# Antibody Fv substitutions against phenol hydroxylase P2 protein

Target, phenol hydroxylase P2 protein from Candidatus Kryptonia: MVAVETKRERFVSVDLQKTEEGYNVLRAILKDNPDAKVDEFPGYYKVKHSNKLTIKRETVESFMGRPWDTQEFNLVIISYSGNFAEWDDEKIVIQWDTHM

Starting Fv: VH: EVQLVESGGGLVKPGGSLRLSCAASGFTFSSYNMHWVRQTPEKRLEWVATIFKDGSYKYFPDSVKGRFTISRDNAKNSLYLQMNSLRAEDTAVYYCARLKRAPNELGARFYDVWGQGTTVTVSS VL: DIVMTQTPLSLSVTPGQPASISCKSSQRLVSLSGNSLLNWYLQKPGQSPQLLIYYASNRASGVPDRFSGSGSGTDFTLKISRVEAEDVGVYYCMQYLKLPYTFGGGTKVEIK

Co-folded model of the target and the binder:
């Protein structure tokens, strides 16, 4: 059990539904976060980054081909790891706090 | 004091055009996304347009998309709604509204300041 | 579109008595953080709407504590514990989970 906890270098992550909307959000995240990594599972995509993930409304809309409110992120996400540092009309930022 | 004041409403025939203005004062206008919300004669409230603080993004429901445009002039603290090809169902009181987020509550959004409204009547 | 249904359409209340307004959404409004993306507005006679409640239950600044919001998922309630003359007007719920933002049809509150 200790070995699992020694891997505490916390990645920020989001798990996205395998829907058309979830895939478009995935594409937007990969475009705006070039160092992000994706693991594909039967029911979802897991997107990870060692530092932070930024989801920009503009980029999501470019893939959606329609208006997209950042609140709609609630509809495509299954789970996440990290803290929401920002969530406004223009973008969502997920990162861990730097507290001891 | 934070204020929003709409103007430009009036009587117009179907197919006509009208331009609404909203003058902002008492706050840093360029820091806020702004919306237009209308109230029908039946007292229903409908969102009709959004513009981002820098003017880069503009959104509309299907009922007005292609007919209405929204713009802002941050140097003049002014918001505009250009309404074209007006229809009877566009008859309403039009409000400009400031969208705000609650301090320290990410994801909370609400219209915290509304103007007094300007009346648009579309009638033959 | 998310449909917001308010009941009753109107309410006649004796001063000092409680009032209760229902708002139902066609889909769940709960965010990942567990907050409900639902606001309540009051429009007093001759005035523009004003914010009353955000996140379904949080009173806006300056709103008296006789106003309380509750509910989650798809069912929400606004209560006025003791109606006063200044509470007359039309109450609206609003969802902002997704575009288009949509309002309930309104509930008119009158003093009997």
């Amino acid at each position: 059990m200790v070995a699992v906890e020694t891997k505490r270098e916390r990645f920020v992550s989001v798990d996205l539904q395998k829907t058309e909307e979830g895939y478009n959000v995935l594409r937007a995240i990969l475009k705006d976060n070039p160092d992000a990594k994706v693991d594909e599972f039967p029911g979802y995509y897991k997107v990870k980054h060692s530092n932070k993930l930024t989801i920009k409304r503009e980029t999501v809309e470019s893939f959606m081909g329609r208006p997209w409110d950042t609140q709609e992120f609630n509809l495509v996400i299954i789970s996440y790891s990290g803290n929401f540092a920002e969530w406004d009309d223009e973008k969502i930022v997920i990162q861990w706090d730097t507290h001891m | 004091e934070v204020q929003l004041v709409e103007s430009g409403g009036g009587l117009v025939k179907p197919g006509g055009s009208l331009r609404l203005s909203c003058a902002a004062s008492g706050f840093t206008f360029s820091s806020y996304n702004m919306h237009w919300v209308r109230q029908t004669p039946e007292k229903r409230l409908e969102w009709v347009a959004t513009i981002f603080k820098d003017g880069s993004y503009k959104y509309f429901p299907d009922s007005v998309k292609g007919r209405f445009t929204i713009s802002r002039d941050n140097a003049k603290n002014s918001l505009y709604l250009q309404m074209n090809s007006l229809r009877a169902e566009d008859t309403a009181v039009y409000y400009c509204a400031r969208l705000k987020r609650a301090p320290n509550e990410l994801g909370a959004r609400f219209y915290d300041v509304w103007g007094q409204g300007t009346t648009v009547t579309v009638s033959s | 579109d998310i449909v917001m249904t308010q009941t009753p359409l109107s309410l006649s209340v004796t001063p000092g008595q409680p009032a209760s307004i229902s708002c139902k959404s066609s889909q769940r409004l709960v965010s990942l953080s567990g907050n409900s993306l639902l606001n309540w507005y009051l429009q007093k006679p001759g005035q523009s709407p004003q914010l009353l409640i955000y996140y379904a239950s949080n009173r806006a600044s300056g709103v008296p504590d006789r106003f309380s919001g509750s509910g989650s998922g798809t069912d929400f309630t606004l209560k006025i514990s003791r109606v006063e003359a200044e509470d007359v007007g039309v109450y609206y719920c609003m969802q902002y989970l997704k575009l288009p933002y949509t309002f309930g049809g309104g509930t008119k509150v009158e003093i009997k």

The site combines acidic target residues (D69, D88, D89, E90), a helical stretch (Q71, E72, N74, L75) and a hydrophobic patch (I77, Y80, F84, W87). Numbering is sequential along each chain, not by an antibody scheme.

All structures and substitution effects come from computational prediction, not measurement. Each trial is compared with the baseline, the best design so far, and its substitutions carry forward only if it ranks higher.

## Trial 1: heavy-chain R101→L and E105→N

Heavy-chain R101 rests against target D88, while heavy-chain E105 has no steady contact. The variant ranks lower and cannot be placed confidently on the target. Losing a positive charge beside acidic residues may be the cost.

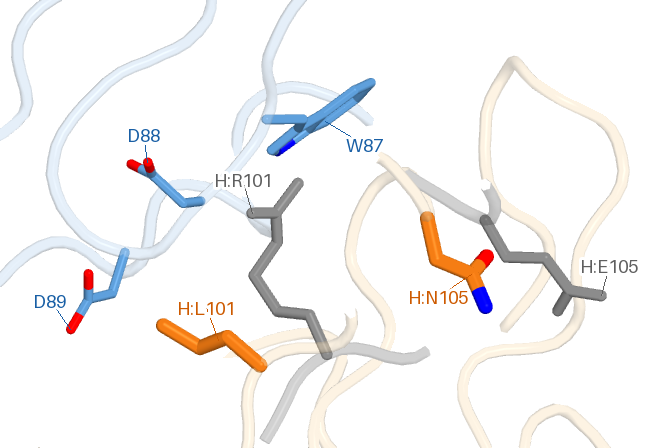
Heavy-chain R101→L and E105→N, with old side chains gray, new ones orange, and target W87, D88 and D89 blue. These views use one predicted model apiece and draw its polar contacts as dashes; the discussion ignores those that don't recur across predictions.

## Trial 2: light-chain Y96→L and Y101→V

Light-chain Y96 lies against target Q71, and light-chain Y101 hydrogen-bonds to target D69. Replacing both is predicted to destabilize the complex, and no reliable pose emerges. Valine cannot supply that hydrogen bond, and both replacements probably fill less space.

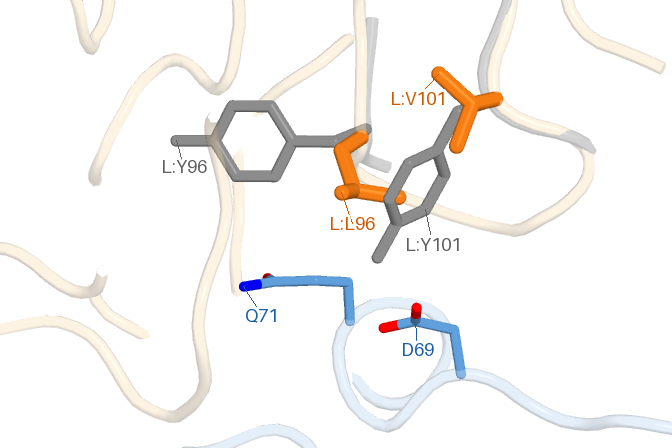
Light-chain Y96→L and Y101→V, overlaid on the baseline pose, with target D69 and Q71.

## Trial 3: heavy-chain R101→H, light-chain L99→H

Heavy-chain R101 touches target D88, and light-chain L99 touches target D69. The double histidine variant ranks lower, with an uncertain placement. Histidine is shorter than arginine and mostly neutral, so it may suit the acidic surface less well.

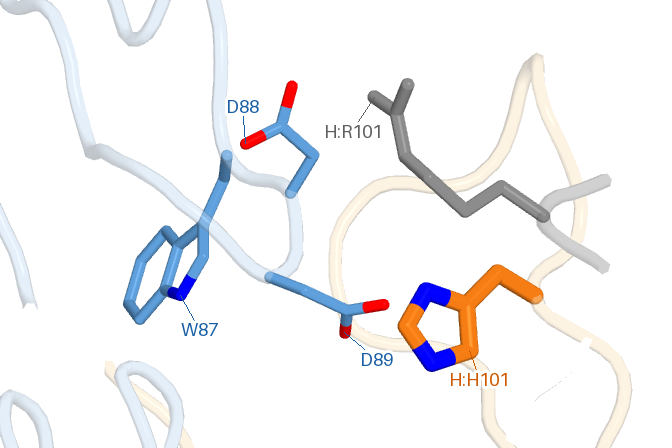
Heavy-chain R101→H with target W87, D88 and D89.

## Trial 4: heavy-chain Y57→I, light-chain L97→K

Heavy-chain Y57 hydrogen-bonds to target E58, and light-chain L97 sits against target N74 and L75. This pair is predicted to destabilize the complex, leaving its geometry unresolved. Either the missing hydroxyl or a charge beside target L75 could be responsible.

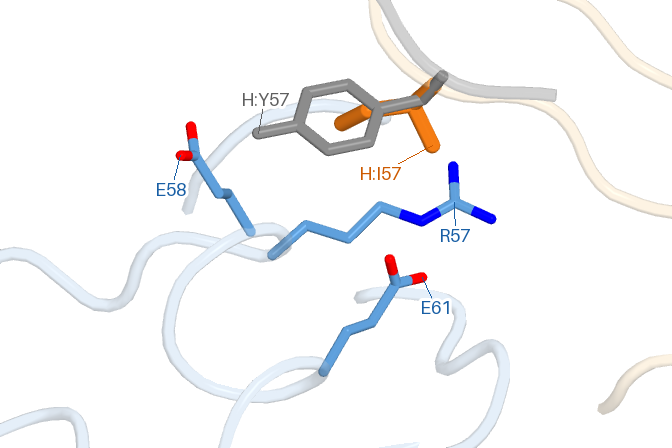
Heavy-chain Y57→I, overlaid on the baseline pose, with target R57, E58 and E61.

## Trial 5: heavy-chain L106→P, light-chain V30→S and L97→I

Heavy-chain L106 contacts target F84 and E86. Light-chain V30 has no steady partner, and light-chain L97 meets target N74 and L75. The combination ranks higher and becomes the baseline.

Light-chain I97 keeps those contacts and adds a backbone-to-backbone hydrogen bond with target E72. Light-chain S30 grazes target N74, while heavy-chain P106 makes no lasting contact. The unchanged light-chain R28 now engages target L75 and the backbone of N74. A closer fit along the helix may explain the gain, though no substitution is isolated.

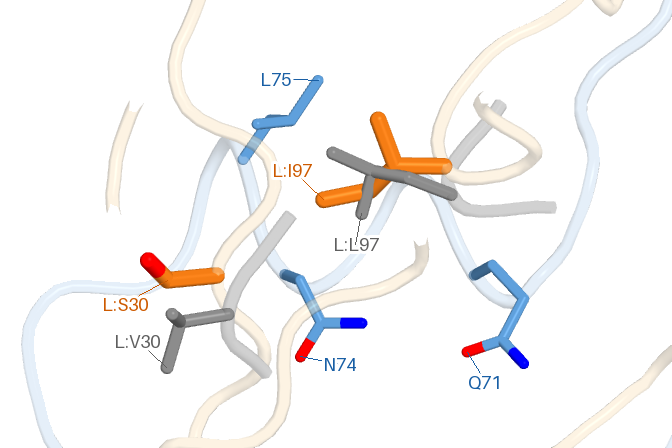
Light-chain L97→I and V30→S with target Q71, N74 and L75.

## Trial 6: light-chain R28→G and S31→D

Light-chain R28 holds target N74 and L75, while light-chain S31 only brushes N74. The variant ranks lower. Both new residues make only marginal contact, and heavy-chain G107 loses its backbone hydrogen bond to target Q71. Removing the arginine plausibly loosens the hold on the helix.

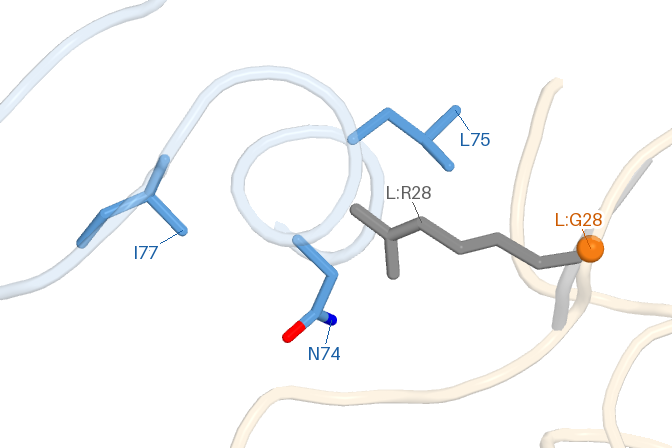
Light-chain R28→G with target N74, L75 and I77.

## Trial 7: heavy-chain R109→K, light-chain L32→Y

Heavy-chain R109 forms salt bridges with target D69 and D89 and touches Q71. Light-chain L32 covers the hydrophobic patch, its backbone hydrogen-bonded to target N74. Together the substitutions are predicted to stabilize the complex, and both carry forward.

Lysine keeps both salt bridges but leaves target Q71. Tyrosine keeps the backbone bond and meets target Y80, F84 and W87, though not I77. Its ring may suit these aromatic neighbours better.

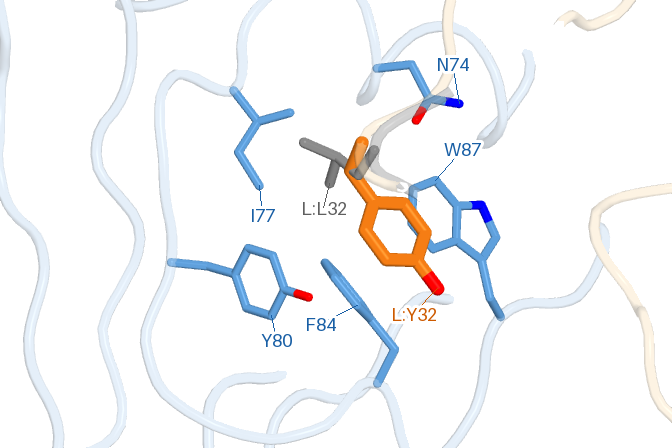
Light-chain L32→Y with target N74, I77, Y80, F84 and W87.

## Trial 8: heavy-chain E105→N, light-chain Y32→L

Heavy-chain E105 has no steady partner, and light-chain Y32 lies on the three target aromatics. This design ranks lower. Asparagine finds no partner either, while leucine keeps the tyrosine's contacts and regains target I77. The contacts alone do not explain the drop.

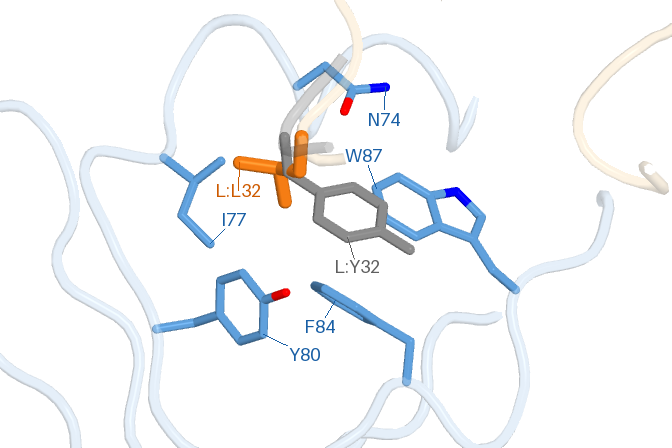
Light-chain Y32→L with target N74, I77, Y80, F84 and W87.

## Trial 9: heavy-chain R101→P, light-chain Y32→L

In this baseline, heavy-chain R101 forms a salt bridge with target D89, and light-chain Y32 covers the aromatics. The variant ranks far lower. Proline loses the bridge, while leucine additionally reaches target F73 and I77. Since trial 8 shares the leucine, the steeper fall probably reflects the lost charge or proline's backbone constraint.

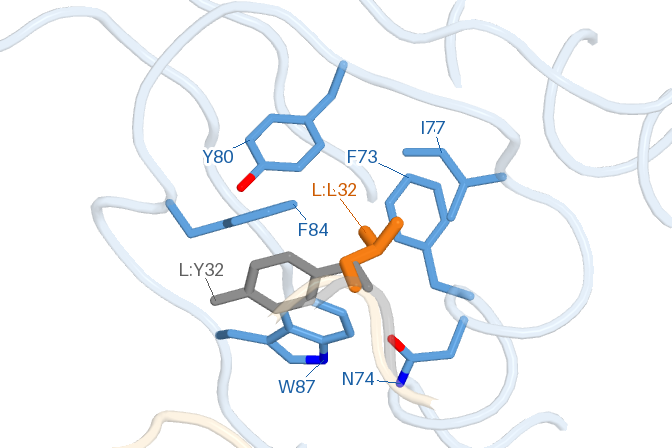
Light-chain Y32→L with target F73, I77, Y80, F84 and W87.

## Trial 10: heavy-chain A102→G, E105→N and K109→R

Heavy-chain A102 and E105 lack steady contacts, while heavy-chain K109 bridges target D69 and D89. The ranking is essentially unchanged, so the baseline stays.

Arginine keeps both bridges and touches target Q71, and glycine remains free. Asparagine hydrogen-bonds to the backbone of target F84 and A85 and touches E86 and W87. These extra contacts bring no evident net benefit.

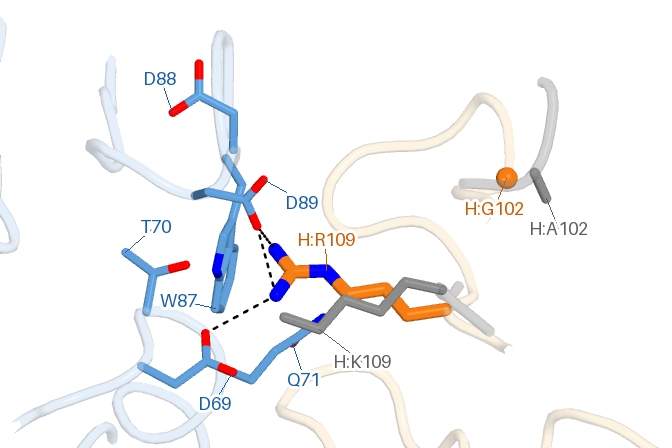
Heavy-chain K109→R and A102→G with target D69, Q71, W87 and D89.

## Trial 11: heavy-chain Y57→I, light-chain Y32→F and Y101→R

The three tyrosines hydrogen-bond to target E58, N74 and D69 respectively, light-chain Y32 through its backbone. Replacing them is predicted to destabilize the complex.

Isoleucine rests on target R57, phenylalanine covers the patch without the bond to target N74, and arginine forms a salt bridge with target D69. The lost hydrogen bonds may outweigh the new charge pair.

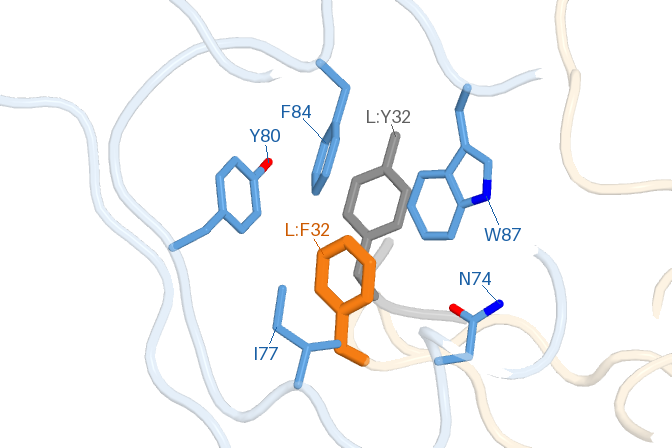
Light-chain Y32→F with target N74, I77, Y80, F84 and W87.

## Trial 12: heavy-chain R101→L, light-chain S31→D

Heavy-chain R101 pairs with target D89, and light-chain S31 grazes target N74. The result ranks far lower, without a dependable pose. Removing a positive charge and adding a negative one likely works against this acidic site.

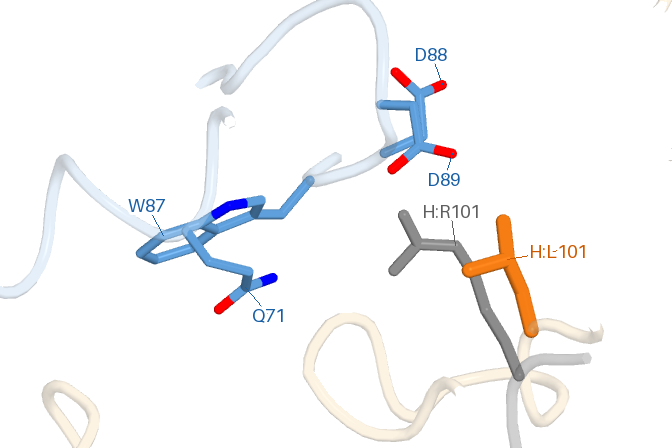
Heavy-chain R101→L with target Q71, W87, D88 and D89.

## Trial 13: heavy-chain G107→Y, light-chain R28→V and K98→G

Heavy-chain G107 skims target Q71, and light-chain R28 holds target N74 and L75. Light-chain K98 lies on target E72 and L75, near the like-charged R66. The set is predicted to destabilize the complex greatly, and the pose is unresolved. Crowding at the glycine and lost helix contacts are both plausible causes.

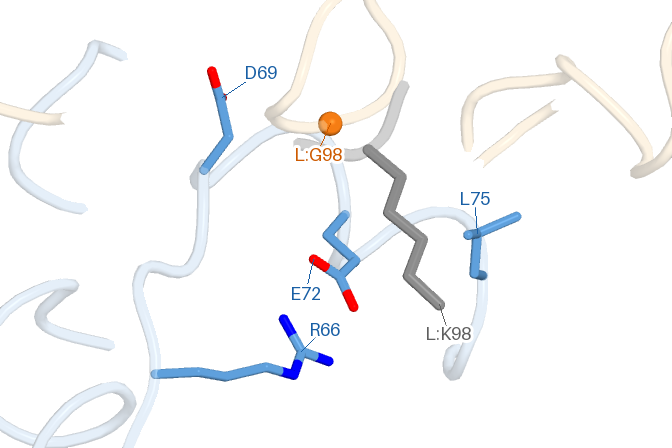
Light-chain K98→G, overlaid on the baseline pose, with target R66, D69, E72 and L75.

## Trial 14: heavy-chain D54→N and K109→R

Heavy-chain D54 sits near another acid, target E90, while heavy-chain K109 bridges target D69 and D89. The pair ranks higher and joins the baseline.

Asparagine makes no steady contact, and arginine keeps both bridges. Heavy-chain G107 regains its bond to target Q71, and light-chain L99 reaches target W68. Relief of charge repulsion is the likelier cause, since trial 10 includes the same arginine without a gain, but neither substitution is tested alone.

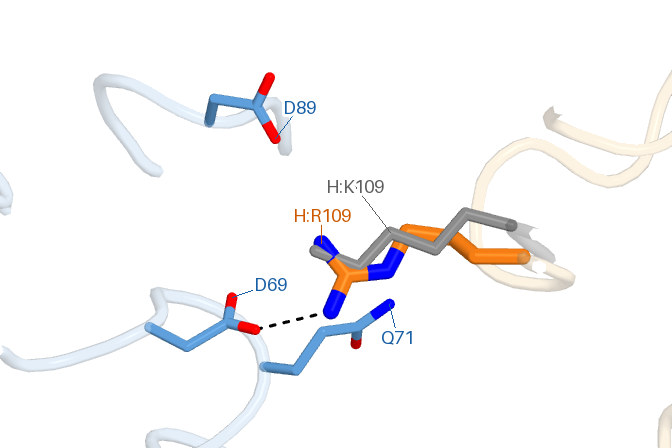
Heavy-chain K109→R with target D69, Q71 and D89.

## Trial 15: heavy-chain Y59→K, light-chain S30→A

Heavy-chain Y59 rests on target P67, and light-chain S30 brushes target N74. The variant ranks lower. Lysine trades that packing for a salt bridge with target D69, while alanine still brushes target N74. Because heavy-chain R109 already pairs with that aspartate, another charge may not repay the lost ring.

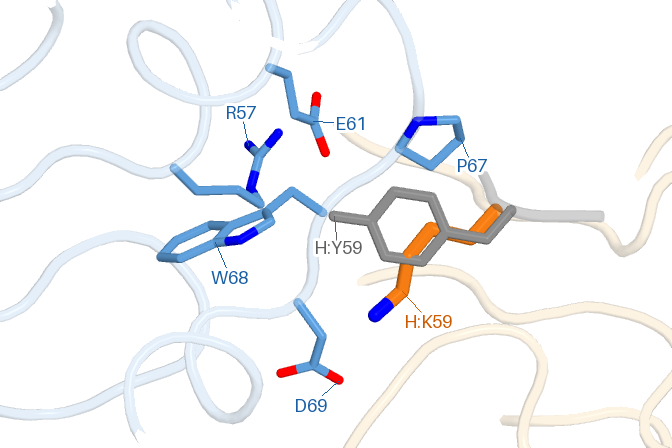
Heavy-chain Y59→K with target R57, E61, P67, W68 and D69.

## Trial 16: heavy-chain N33→V and G107→L, light-chain Y32→F

The original residues hydrogen-bond to target D89, Q71 and N74 respectively, the last two through their backbones. This design ranks far lower and has no trustworthy placement. Valine cannot replace asparagine's side-chain bond, and leucine may not fit where glycine does.

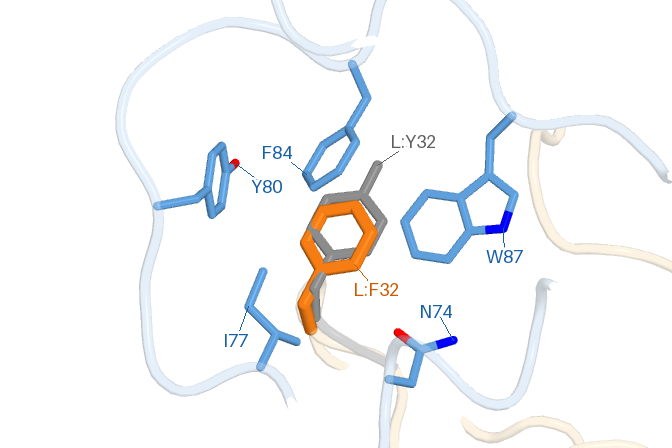
Light-chain Y32→F with target N74, I77, Y80, F84 and W87.

## Trial 17: light-chain R28→I, L37→Y and K98→L

Between them, the three original residues contact target Q71, E72, N74 and L75. The substitutions are predicted to destabilize the complex severely, leaving no clear pose. Losing two long, basic side chains and adding bulk near target Q71 may spoil the fit to the helix.

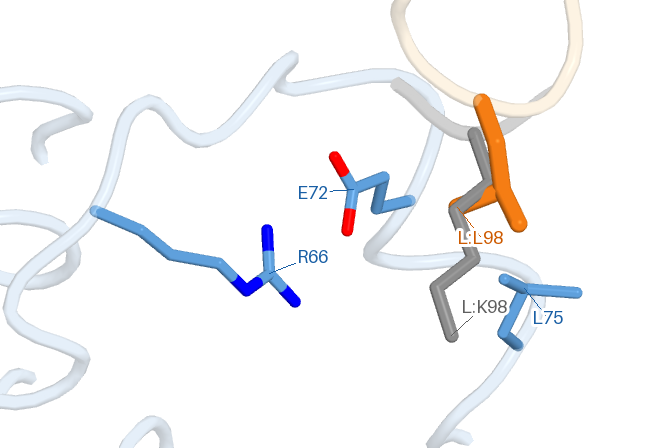
Light-chain K98→L with target R66, E72 and L75.

## Trial 18: light-chain S31→F and L99→I

Light-chain S31 grazes target N74, and light-chain L99 spans target P67, W68 and D69. The variant ranks far lower. Phenylalanine reaches target L75, but isoleucine retains only target D69, and light-chain Y32 loses its bond to target N74. Added bulk and altered branching may disturb both loops.

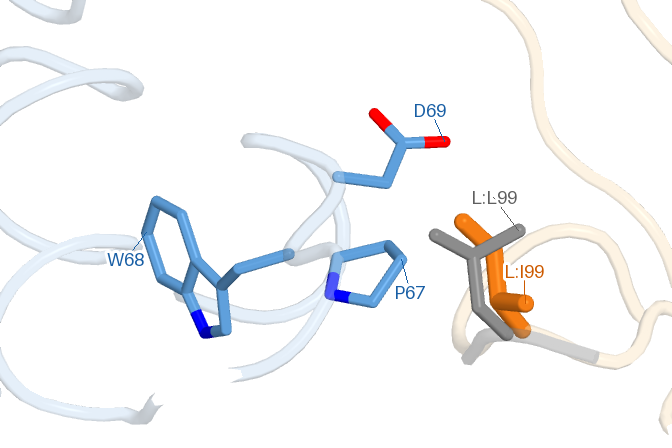
Light-chain L99→I with target P67, W68 and D69.

## Final design: heavy-chain D54→N and L106→P, light-chain V30→S, L32→Y and L97→I

The best design comes from trial 14. It ranks far higher than the start and has a confidently predicted interface.

Final Fv: VH: EVQLVESGGGLVKPGGSLRLSCAASGFTFSSYNMHWVRQTPEKRLEWVATIFKNGSYKYFPDSVKGRFTISRDNAKNSLYLQMNSLRAEDTAVYYCARLKRAPNEPGARFYDVWGQGTTVTVSS VL: DIVMTQTPLSLSVTPGQPASISCKSSQRLSSYSGNSLLNWYLQKPGQSPQLLIYYASNRASGVPDRFSGSGSGTDFTLKISRVEAEDVGVYYCMQYIKLPYTFGGGTKVEIK

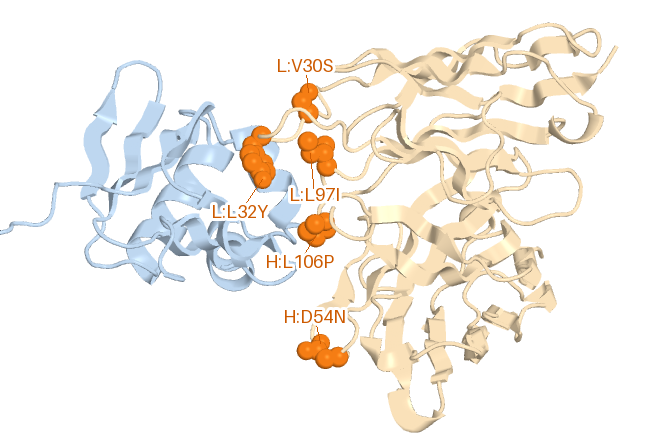
The final complex, with the target pale blue, the binder pale orange and side chains that differ from the start as orange spheres.

## What this target wants from a binder

Substitutions are always tested in groups here, so individual preferences are inferences. Opposite target D69 and D89, the predictions favor positive charge and hydrogen-bond donors: heavy-chain R101 and N33, arginine or lysine at heavy-chain 109, and light-chain Y101. Near target E90, they favor a neutral residue at heavy-chain 54.

Along the target helix, they favor long, basic light-chain R28 and K98, aliphatic light-chain L37 and I97, and compact heavy-chain G107. Light-chain Y32 appears to suit the aromatic patch, while heavy-chain Y59 and light-chain L99 cover target P67.

The predictions disfavor designs that replace heavy-chain R101 or light-chain R28, enlarge heavy-chain G107 or light-chain S31, or give up interface tyrosines. An extra contact or salt bridge does not by itself ensure a higher rank.